# Side-chain edits in a minibinder against a thymidylate kinase-like protein

The target was a thymidylate kinase-like domain-containing protein from the Bacillus cereus group.

Target sequence: MLIILEGNELNFKTTVAQKLAERLKYGVIKGNSFQIAQLPTTDLFQYVKGIADHADNLIVDRYYMSNLVYTELYDGYSRLDEEQVKYLEEQLKEKALVVYLYASPETLIKRKQEREEKEIADNMFDTINKGFERIIVGSELDVLSLSTEELTSDYIVDIIIANIRHKEAYQLNK

Starting binder sequence: MLSDDDYIRVKVIVLMKSGDPSDYVKAPKGSTDEELQEIAQENAKDIVRKQGFDPDEPPQLIIIAYQN

Predicted starting complex, target first:
Amino acid sequence: MLIILEGNELNFKTTVAQKLAERLKYGVIKGNSFQIAQLPTTDLFQYVKGIADHADNLIVDRYYMSNLVYTELYDGYSRLDEEQVKYLEEQLKEKALVVYLYASPETLIKRKQEREEKEIADNMFDTINKGFERIIVGSELDVLSLSTEELTSDYIVDIIIANIRHKEAYQLNK
Amino acid sequence: MLSDDDYIRVKVIVLMKSGDPSDYVKAPKGSTDEELQEIAQENAKDIVRKQGFDPDEPPQLIIIAYQN
């Protein structure tokens, strides 16, 4: 299965990815989605398609949903078109689980200051959260939304693994 | 002397115009992302050849997946 970690900055996606990889024996593709999006659209699509073609025992930290959210907000990035997204979702709908990690804008501002992060302006956290929520509602993929202000990273990992096992069991019995 | 416990397995996916061959390579535990990318680059032609692709076709991108 491909586990897709999505969400705003400062939601512990890297920690969750590492813990999941250890428990599942999955490989992690560390997110360079922003770097890849600086290339032409054909290279961006080849990157996301290449991951989808290998959607077996992998975790990806940011994927096509981050491309759609951040290219609405920032210039200088190639954007996947609707046909490319439809293709990816059709290929992935039985092979992938999206895990959306979120927190309130207020919590993210606090985390930014505690960690001395510089990349996201305080007023962008709400806009980015709303962007992810819109993309997730329109997705054909299975999405598990988990609060990082209400749940520990260990408990988040336990919930993700339970959902992976349930999805695998359902597919074997259908 | 290093044991199997001193290595990680890295999945290397070589994105090419003709396809996207992949294989696993070993790398030392604690390798940086830059070191792992270098190891993947060094092994890319062998992966391409072993999977039946043209090793002289240039890769467009190399994706690595690993646990650390």

All structures and outcomes described here were predicted by a model, not measured, and may not reflect real binding.

## Round 1: Glu42Ala

Glu42Ala removed a charge from the helix of the starting design, the first template, at a position with no steady target contact. Carrying it, the binder was predicted to bind about as strongly as the template. Ala42 also stayed clear of the target, which probably explains the tolerance. The edit was not kept.

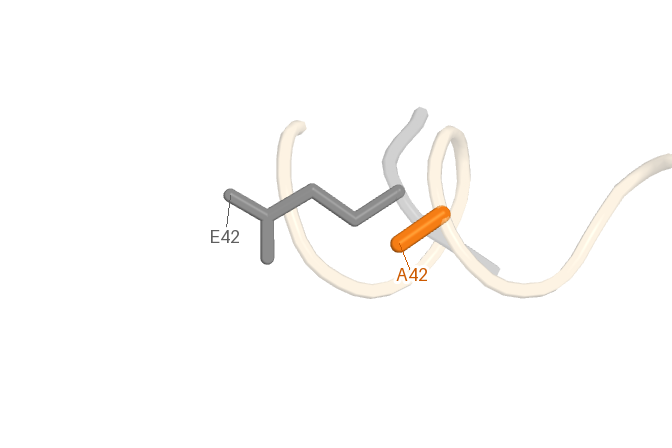
Glu42Ala, with the old side chain gray and the new one orange; target residues, blue in close-ups, are too distant to appear here. Here and below, any dashes link polar atoms that lie close in one sampled model; the text goes by what most predictions agree on, which may be fewer bonds.

## Round 2: Ala65Glu

Ala65Glu replaced a methyl group on the binder's third strand that rested against target Gly27. Judged against the template, the variant's predicted hold was far looser. No reliable binding pose emerged, suggesting that a long, charged side chain fitted poorly so near the target's strand.

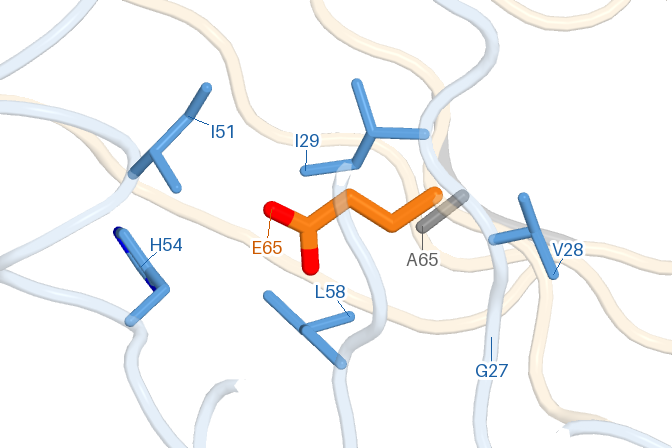
Ala65Glu laid onto the template's pose, near target Gly27, Ile29 and Leu58.

## Round 3: Ile13Met/Asp20Asn

Ile13Met/Asp20Asn changed two partners of target His54: first-strand Ile13 lay against it, and loop residue Asp20 hydrogen-bonded to it, close to the like charge of target Asp53. The predicted effect on binding was strongly unfavorable. Met13 still touched His54, while Asn20 kept only the backbone hydrogen bond to it and added bonds to target Gln46 and Asp53. Aspartate's bond to His54 may have mattered more than relief from repulsion, although neither edit was tested alone.

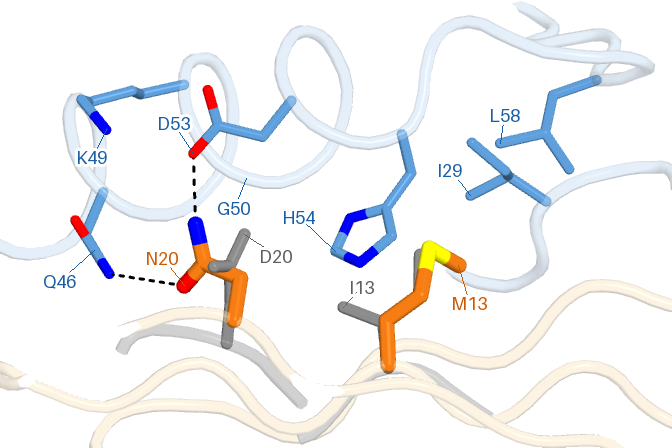
Ile13Met/Asp20Asn beside target Gln46, Asp53 and His54.

## Round 4: Leu15His/Gln60His

Leu15His/Gln60His altered residues on the binder's first and third strands that both touched target Gln46, Gln60 also through a hydrogen bond. Modelled against the target, the variant suffered a large loss in affinity. It could not be placed with confidence. Rigid, polar rings may have fitted this helical surface poorly, but either edit could have been responsible.

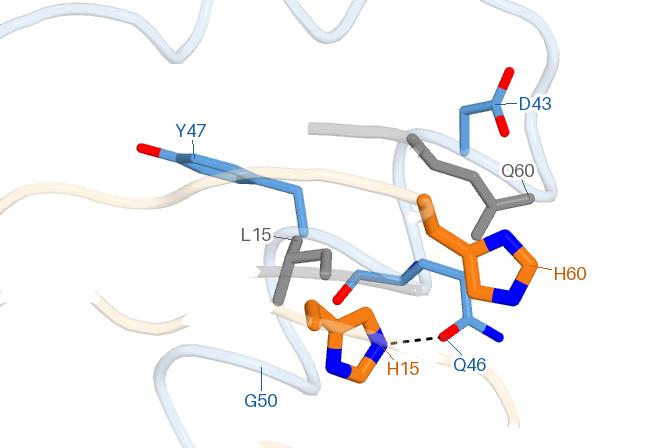
Leu15His/Gln60His with target Asp43, Gln46, Tyr47 and Gly50.

## Round 5: Asp20Trp

Asp20Trp put a large aromatic ring where the binder's loop had hydrogen-bonded to target His54. With this edit, the computed interaction was much weaker than the template's. The pose was uncertain, but loss of the carboxylate and crowding of the target's helix were both plausible causes.

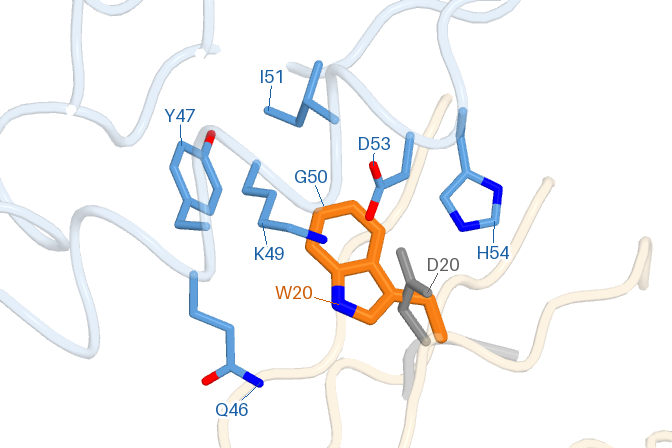
Asp20Trp overlaid on the template's pose, by target Gly50, Asp53 and His54.

## Round 6: Glu42Ala/Ala65Glu

Glu42Ala/Ala65Glu combined an edit away from the interface with one facing target Gly27, preserving the binder's net charge. Its expected grip was far looser than the template's. No dependable pose was found. Because Glu42Ala alone had been neutral, the damage probably came from the local fit of Glu65 rather than overall charge.

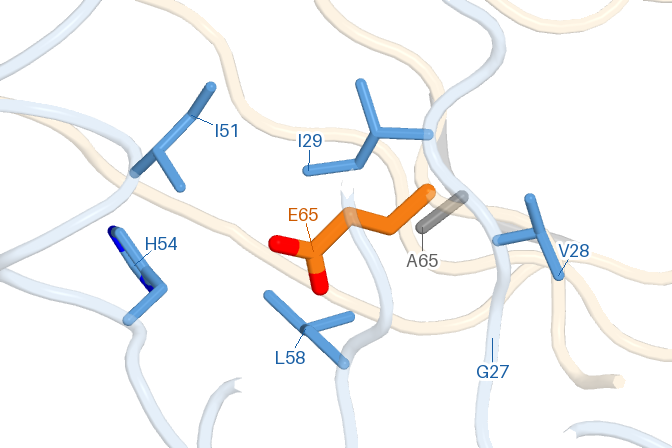
Ala65Glu from the double variant, laid onto the template's pose near target Gly27, Val28 and Ile29.

## Round 7: Asp20Arg

Asp20Arg reversed the charge of the binder residue that bonded to target His54 and lay near target Asp53. The modelled effect on binding was highly unfavorable. Although arginine could in principle pair with Asp53, the complex had no well-defined arrangement. The position appeared to need a short hydrogen-bond acceptor more than a complementary charge.

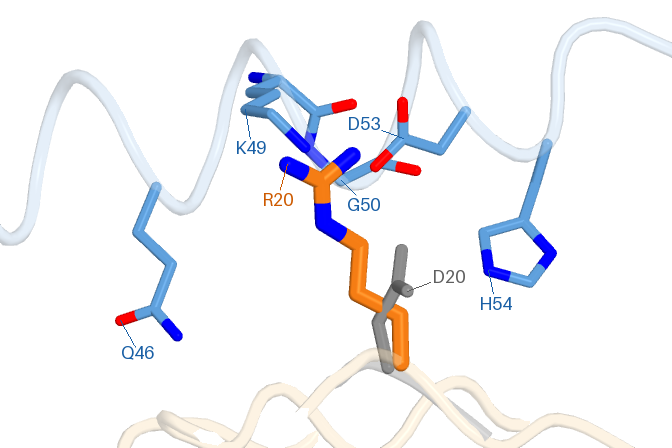
Asp20Arg superimposed on the template's pose, with target Lys49, Asp53 and His54.

## Round 8: Ile63Trp

Ile63Trp enlarged a third-strand residue nestled among target Ile29, Tyr47 and Ile51. The variant showed a large drop in predicted affinity. Its placement was unreliable, possibly because this hydrophobic patch had no room for an indole ring.

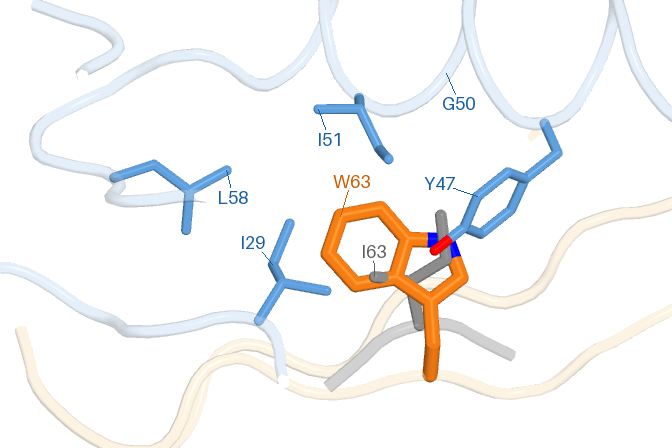
Ile63Trp among target Ile29, Tyr47, Ile51 and Leu58.

## Round 9: Tyr66Thr

Tyr66Thr shortened a third-strand residue that touched and hydrogen-bonded to target Lys30, and whose backbone paired with that of target Val28. The resulting interaction was predicted to roughly match the template's. Thr66 lost Lys30 but kept the backbone bond, while binder Gln67 moved from target Ala21 to Lys25 and Tyr26. Strand pairing, which threonine suits, seemed to matter more than the ring. The template was unchanged.

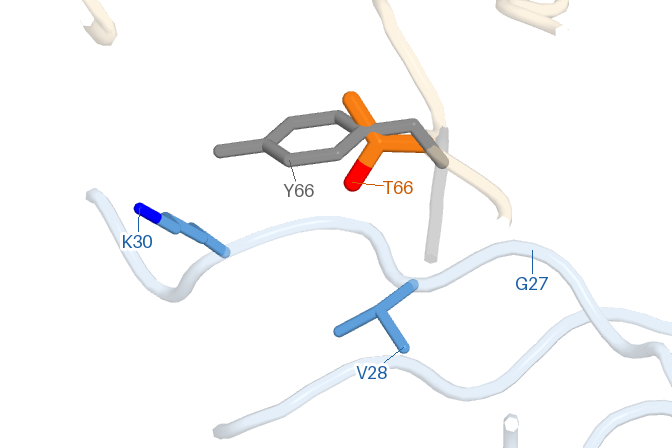
Tyr66Thr alongside target Gly27, Val28 and Lys30.

## Round 10: Met16Leu/Ala65Glu

Met16Leu/Ala65Glu changed a binder loop residue with a backbone hydrogen bond to target Gln46, together with the alanine on target Gly27. Relative to the template, the modelled hold was much looser. No trustworthy pose was obtained. Ala65Glu alone had caused such a loss, so the effect of Met16Leu remained unknown.

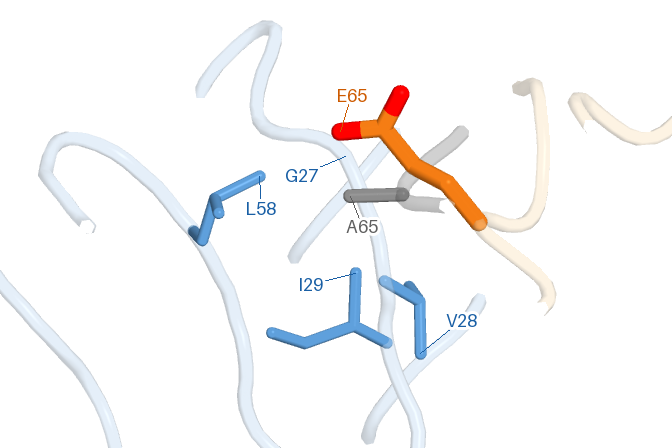
Ala65Glu with target Gly27, Val28, Ile29 and Leu58.

## Round 11: Ile63Leu

Ile63Leu moved the branch point of the binder side chain touching target Ile29, Tyr47 and Ile51. Its computed effect on binding was unfavorable. Leu63 retained Tyr47 and Ile51 but no longer reached Ile29, and new contacts between binder Ile64 and target Lys30 did not compensate. Together with the tryptophan result, this suggested that the patch selected for shape as well as hydrophobicity.

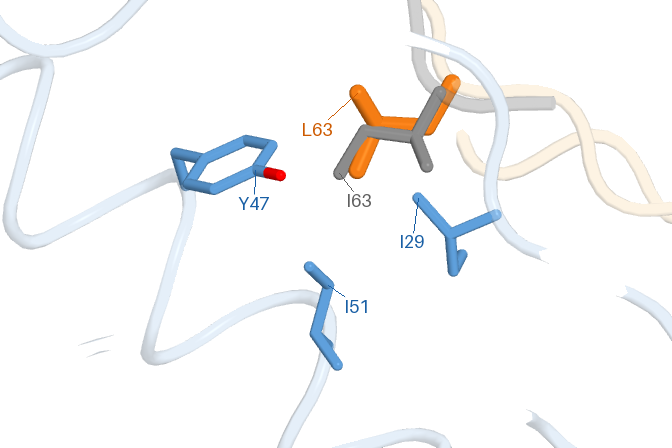
Ile63Leu with target Ile29, Tyr47 and Ile51.

## Round 12: Asp20Gln/Asp33Tyr

Asp20Gln/Asp33Tyr removed two binder carboxylates, one bonded to target His54 and the other, on the helix, salt-bridged to target Lys30. Against the target, the variant lost predicted affinity. Gln20 touched His54 and bonded to target Asp53, but kept only its backbone bond to the histidine. Tyr33 leaned on Lys30 and bonded to target Asn32. These neutral contacts may have been poor substitutes for charged ones, though the two contributions could not be separated.

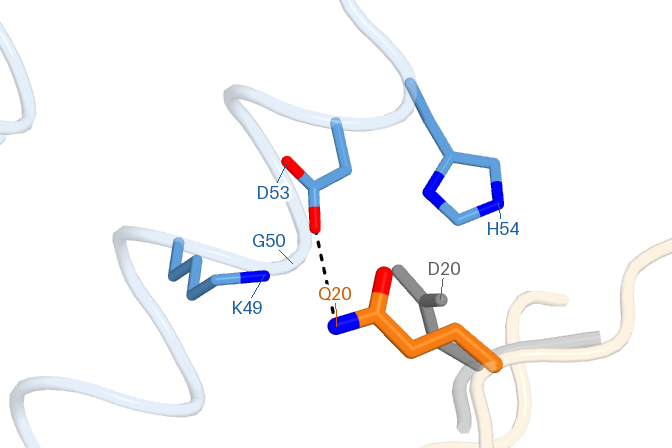
Asp20Gln near target Lys49, Gly50, Asp53 and His54.

## Round 13: Met16Phe/Ser22Asp

Met16Phe/Ser22Asp changed the loop residue with a backbone bond to target Gln46 and a second-strand serine hydrogen-bonded to target His54. Carrying both, the binder formed a weaker predicted interaction than the template. Phe16 only grazed Gln46, Asp22 touched His54 without bonding, and binder Asp20 also lost a bond to His54. Erosion of this polar network was a likely cause, attributable to either edit or both.

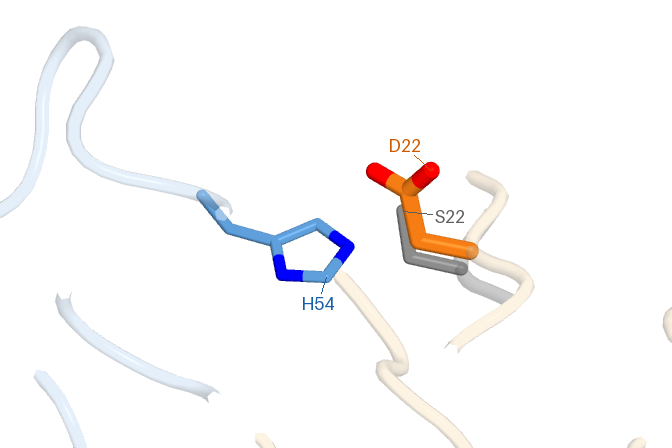
Ser22Asp next to target His54.

## Round 14: Glu42Ala/Gln60Leu

Glu42Ala/Gln60Leu paired the remote helix edit with replacement of the third-strand glutamine that touched and bonded to target Gln46. The variant's predicted hold was firmer than the template's. Leu60 gave up the hydrogen bond but still lay against Gln46, binder Leu15 shifted from Gln46 to target Tyr47, and binder Asp20 reached target Gly50. Since Glu42Ala alone had been neutral, Leu60 probably supplied the gain, perhaps because leucine costs less to bury than an amide. Both edits entered the new template.

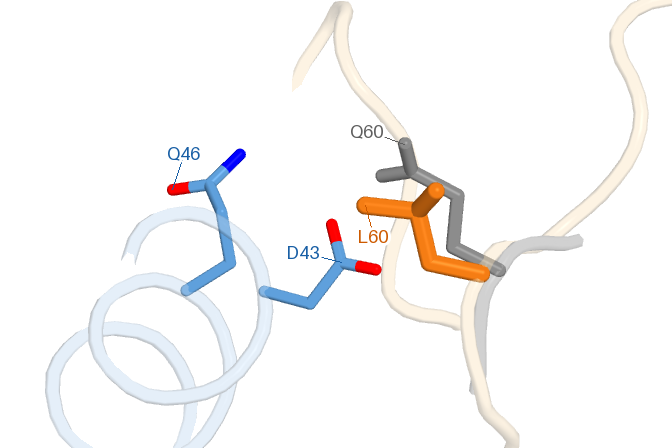
Gln60Leu beside target Asp43 and Gln46.

## Round 15: Gln51Asn/Ala65Glu

Gln51Asn/Ala65Glu shortened a binder helix residue lacking steady target contacts and replaced the alanine on target Gly27. The expected effect on binding, relative to the new template, was unfavorable. Asn51 remained out of contact, but the pose shifted, leaving Glu65 near the like charge of target Asp56. That repulsion and the displacement may have outweighed a new salt bridge from binder Lys17 to target Asp43.

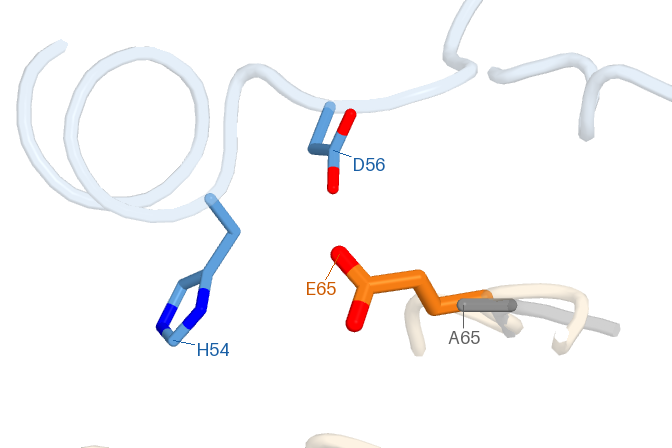
Ala65Glu near target His54 and Asp56, with the old binder laid onto the new pose.

## Round 16: Ala65Val/Gln67Glu

Ala65Val/Gln67Glu enlarged the binder residue on target Gly27 and added a charge to the loop residue touching target Ala21. The variant showed a large loss in computed affinity. Val65 contacted target Gly27, Ile29 and Leu58, but Glu67 merely brushed Gly27. Binder Ile63 also lost target Ile51, and Asp20 lost a bond to target His54. Extra bulk at position 65 may have unseated these contacts, although Glu67 could equally have contributed.

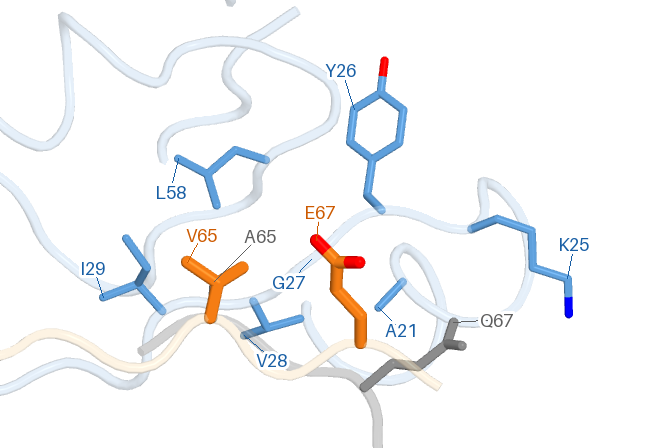
Ala65Val/Gln67Glu with target Ala21, Gly27, Ile29 and Leu58.

## Round 17: Pro59Tyr

Pro59Tyr replaced a loop residue just before the binder's third strand that made no steady target contact. Carrying it, the binder formed a far stronger predicted interaction than the template, and the edit was kept. Tyr59 made no steady contact either, so direct packing did not explain the gain. The pose shifted, however: binder Leu15 gained target Gln46 and Gly50, and Asp20 settled against target His54, while binder Lys11 left His54 and Met16 lost its bond to Gln46. Removing proline's backbone constraint may have let the adjoining strand seat differently.

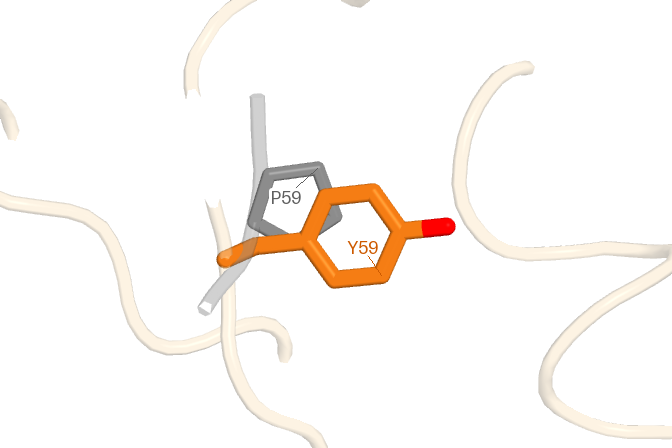
Pro59Tyr, with no target residue close enough to be drawn.

## Glu42Ala/Pro59Tyr/Gln60Leu

The best design carried Glu42Ala/Pro59Tyr/Gln60Leu and was predicted to bind far better than the starting design, with a confidently modelled interface.

Final sequence: MLSDDDYIRVKVIVLMKSGDPSDYVKAPKGSTDEELQEIAQANAKDIVRKQGFDPDEPYLLIIIAYQN

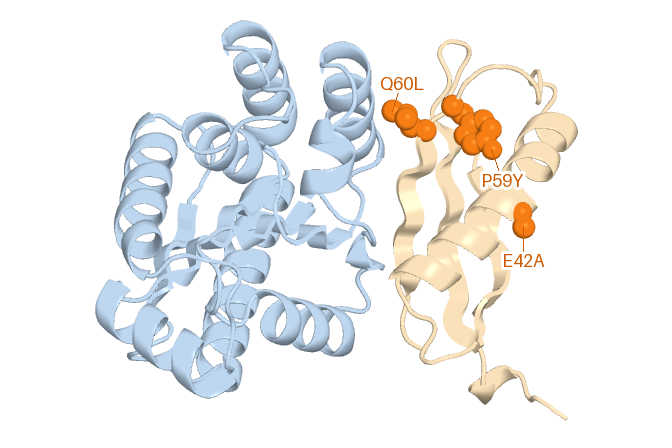
The final complex, with the target pale blue, the binder pale orange and the side chains changed by Glu42Ala/Pro59Tyr/Gln60Leu as orange spheres.

Compared with the start, the binder's third strand had slipped by about one residue along the target. Ile62 now covered target Tyr47, Gly50 and Ile51, and Ile64 met Gly27 and Leu58. Binder Ile63 and Ala65 paired with the backbones of target Lys30 and Val28, respectively, while Tyr66 lay on Tyr26 and Gly27. Lessons from positions 63, 65 and 66 may therefore apply only to the earlier poses.

Overall, the predictions favored a binder strand paired with the target's, a tyrosine rather than proline at position 59, and aliphatic side chains at binder positions 15, 60 and 62 against the target helix spanning Asp43 to Ile51. They favored keeping Ile13 and Asp20 against target His54, and Asp33 and Leu36 against target Lys30, although of these four only Asp20 was tested alone. They disfavored every variant that replaced Asp20, the histidine pair at positions 15 and 60, and, in the earlier poses, tryptophan or leucine at position 63 and glutamate at position 65.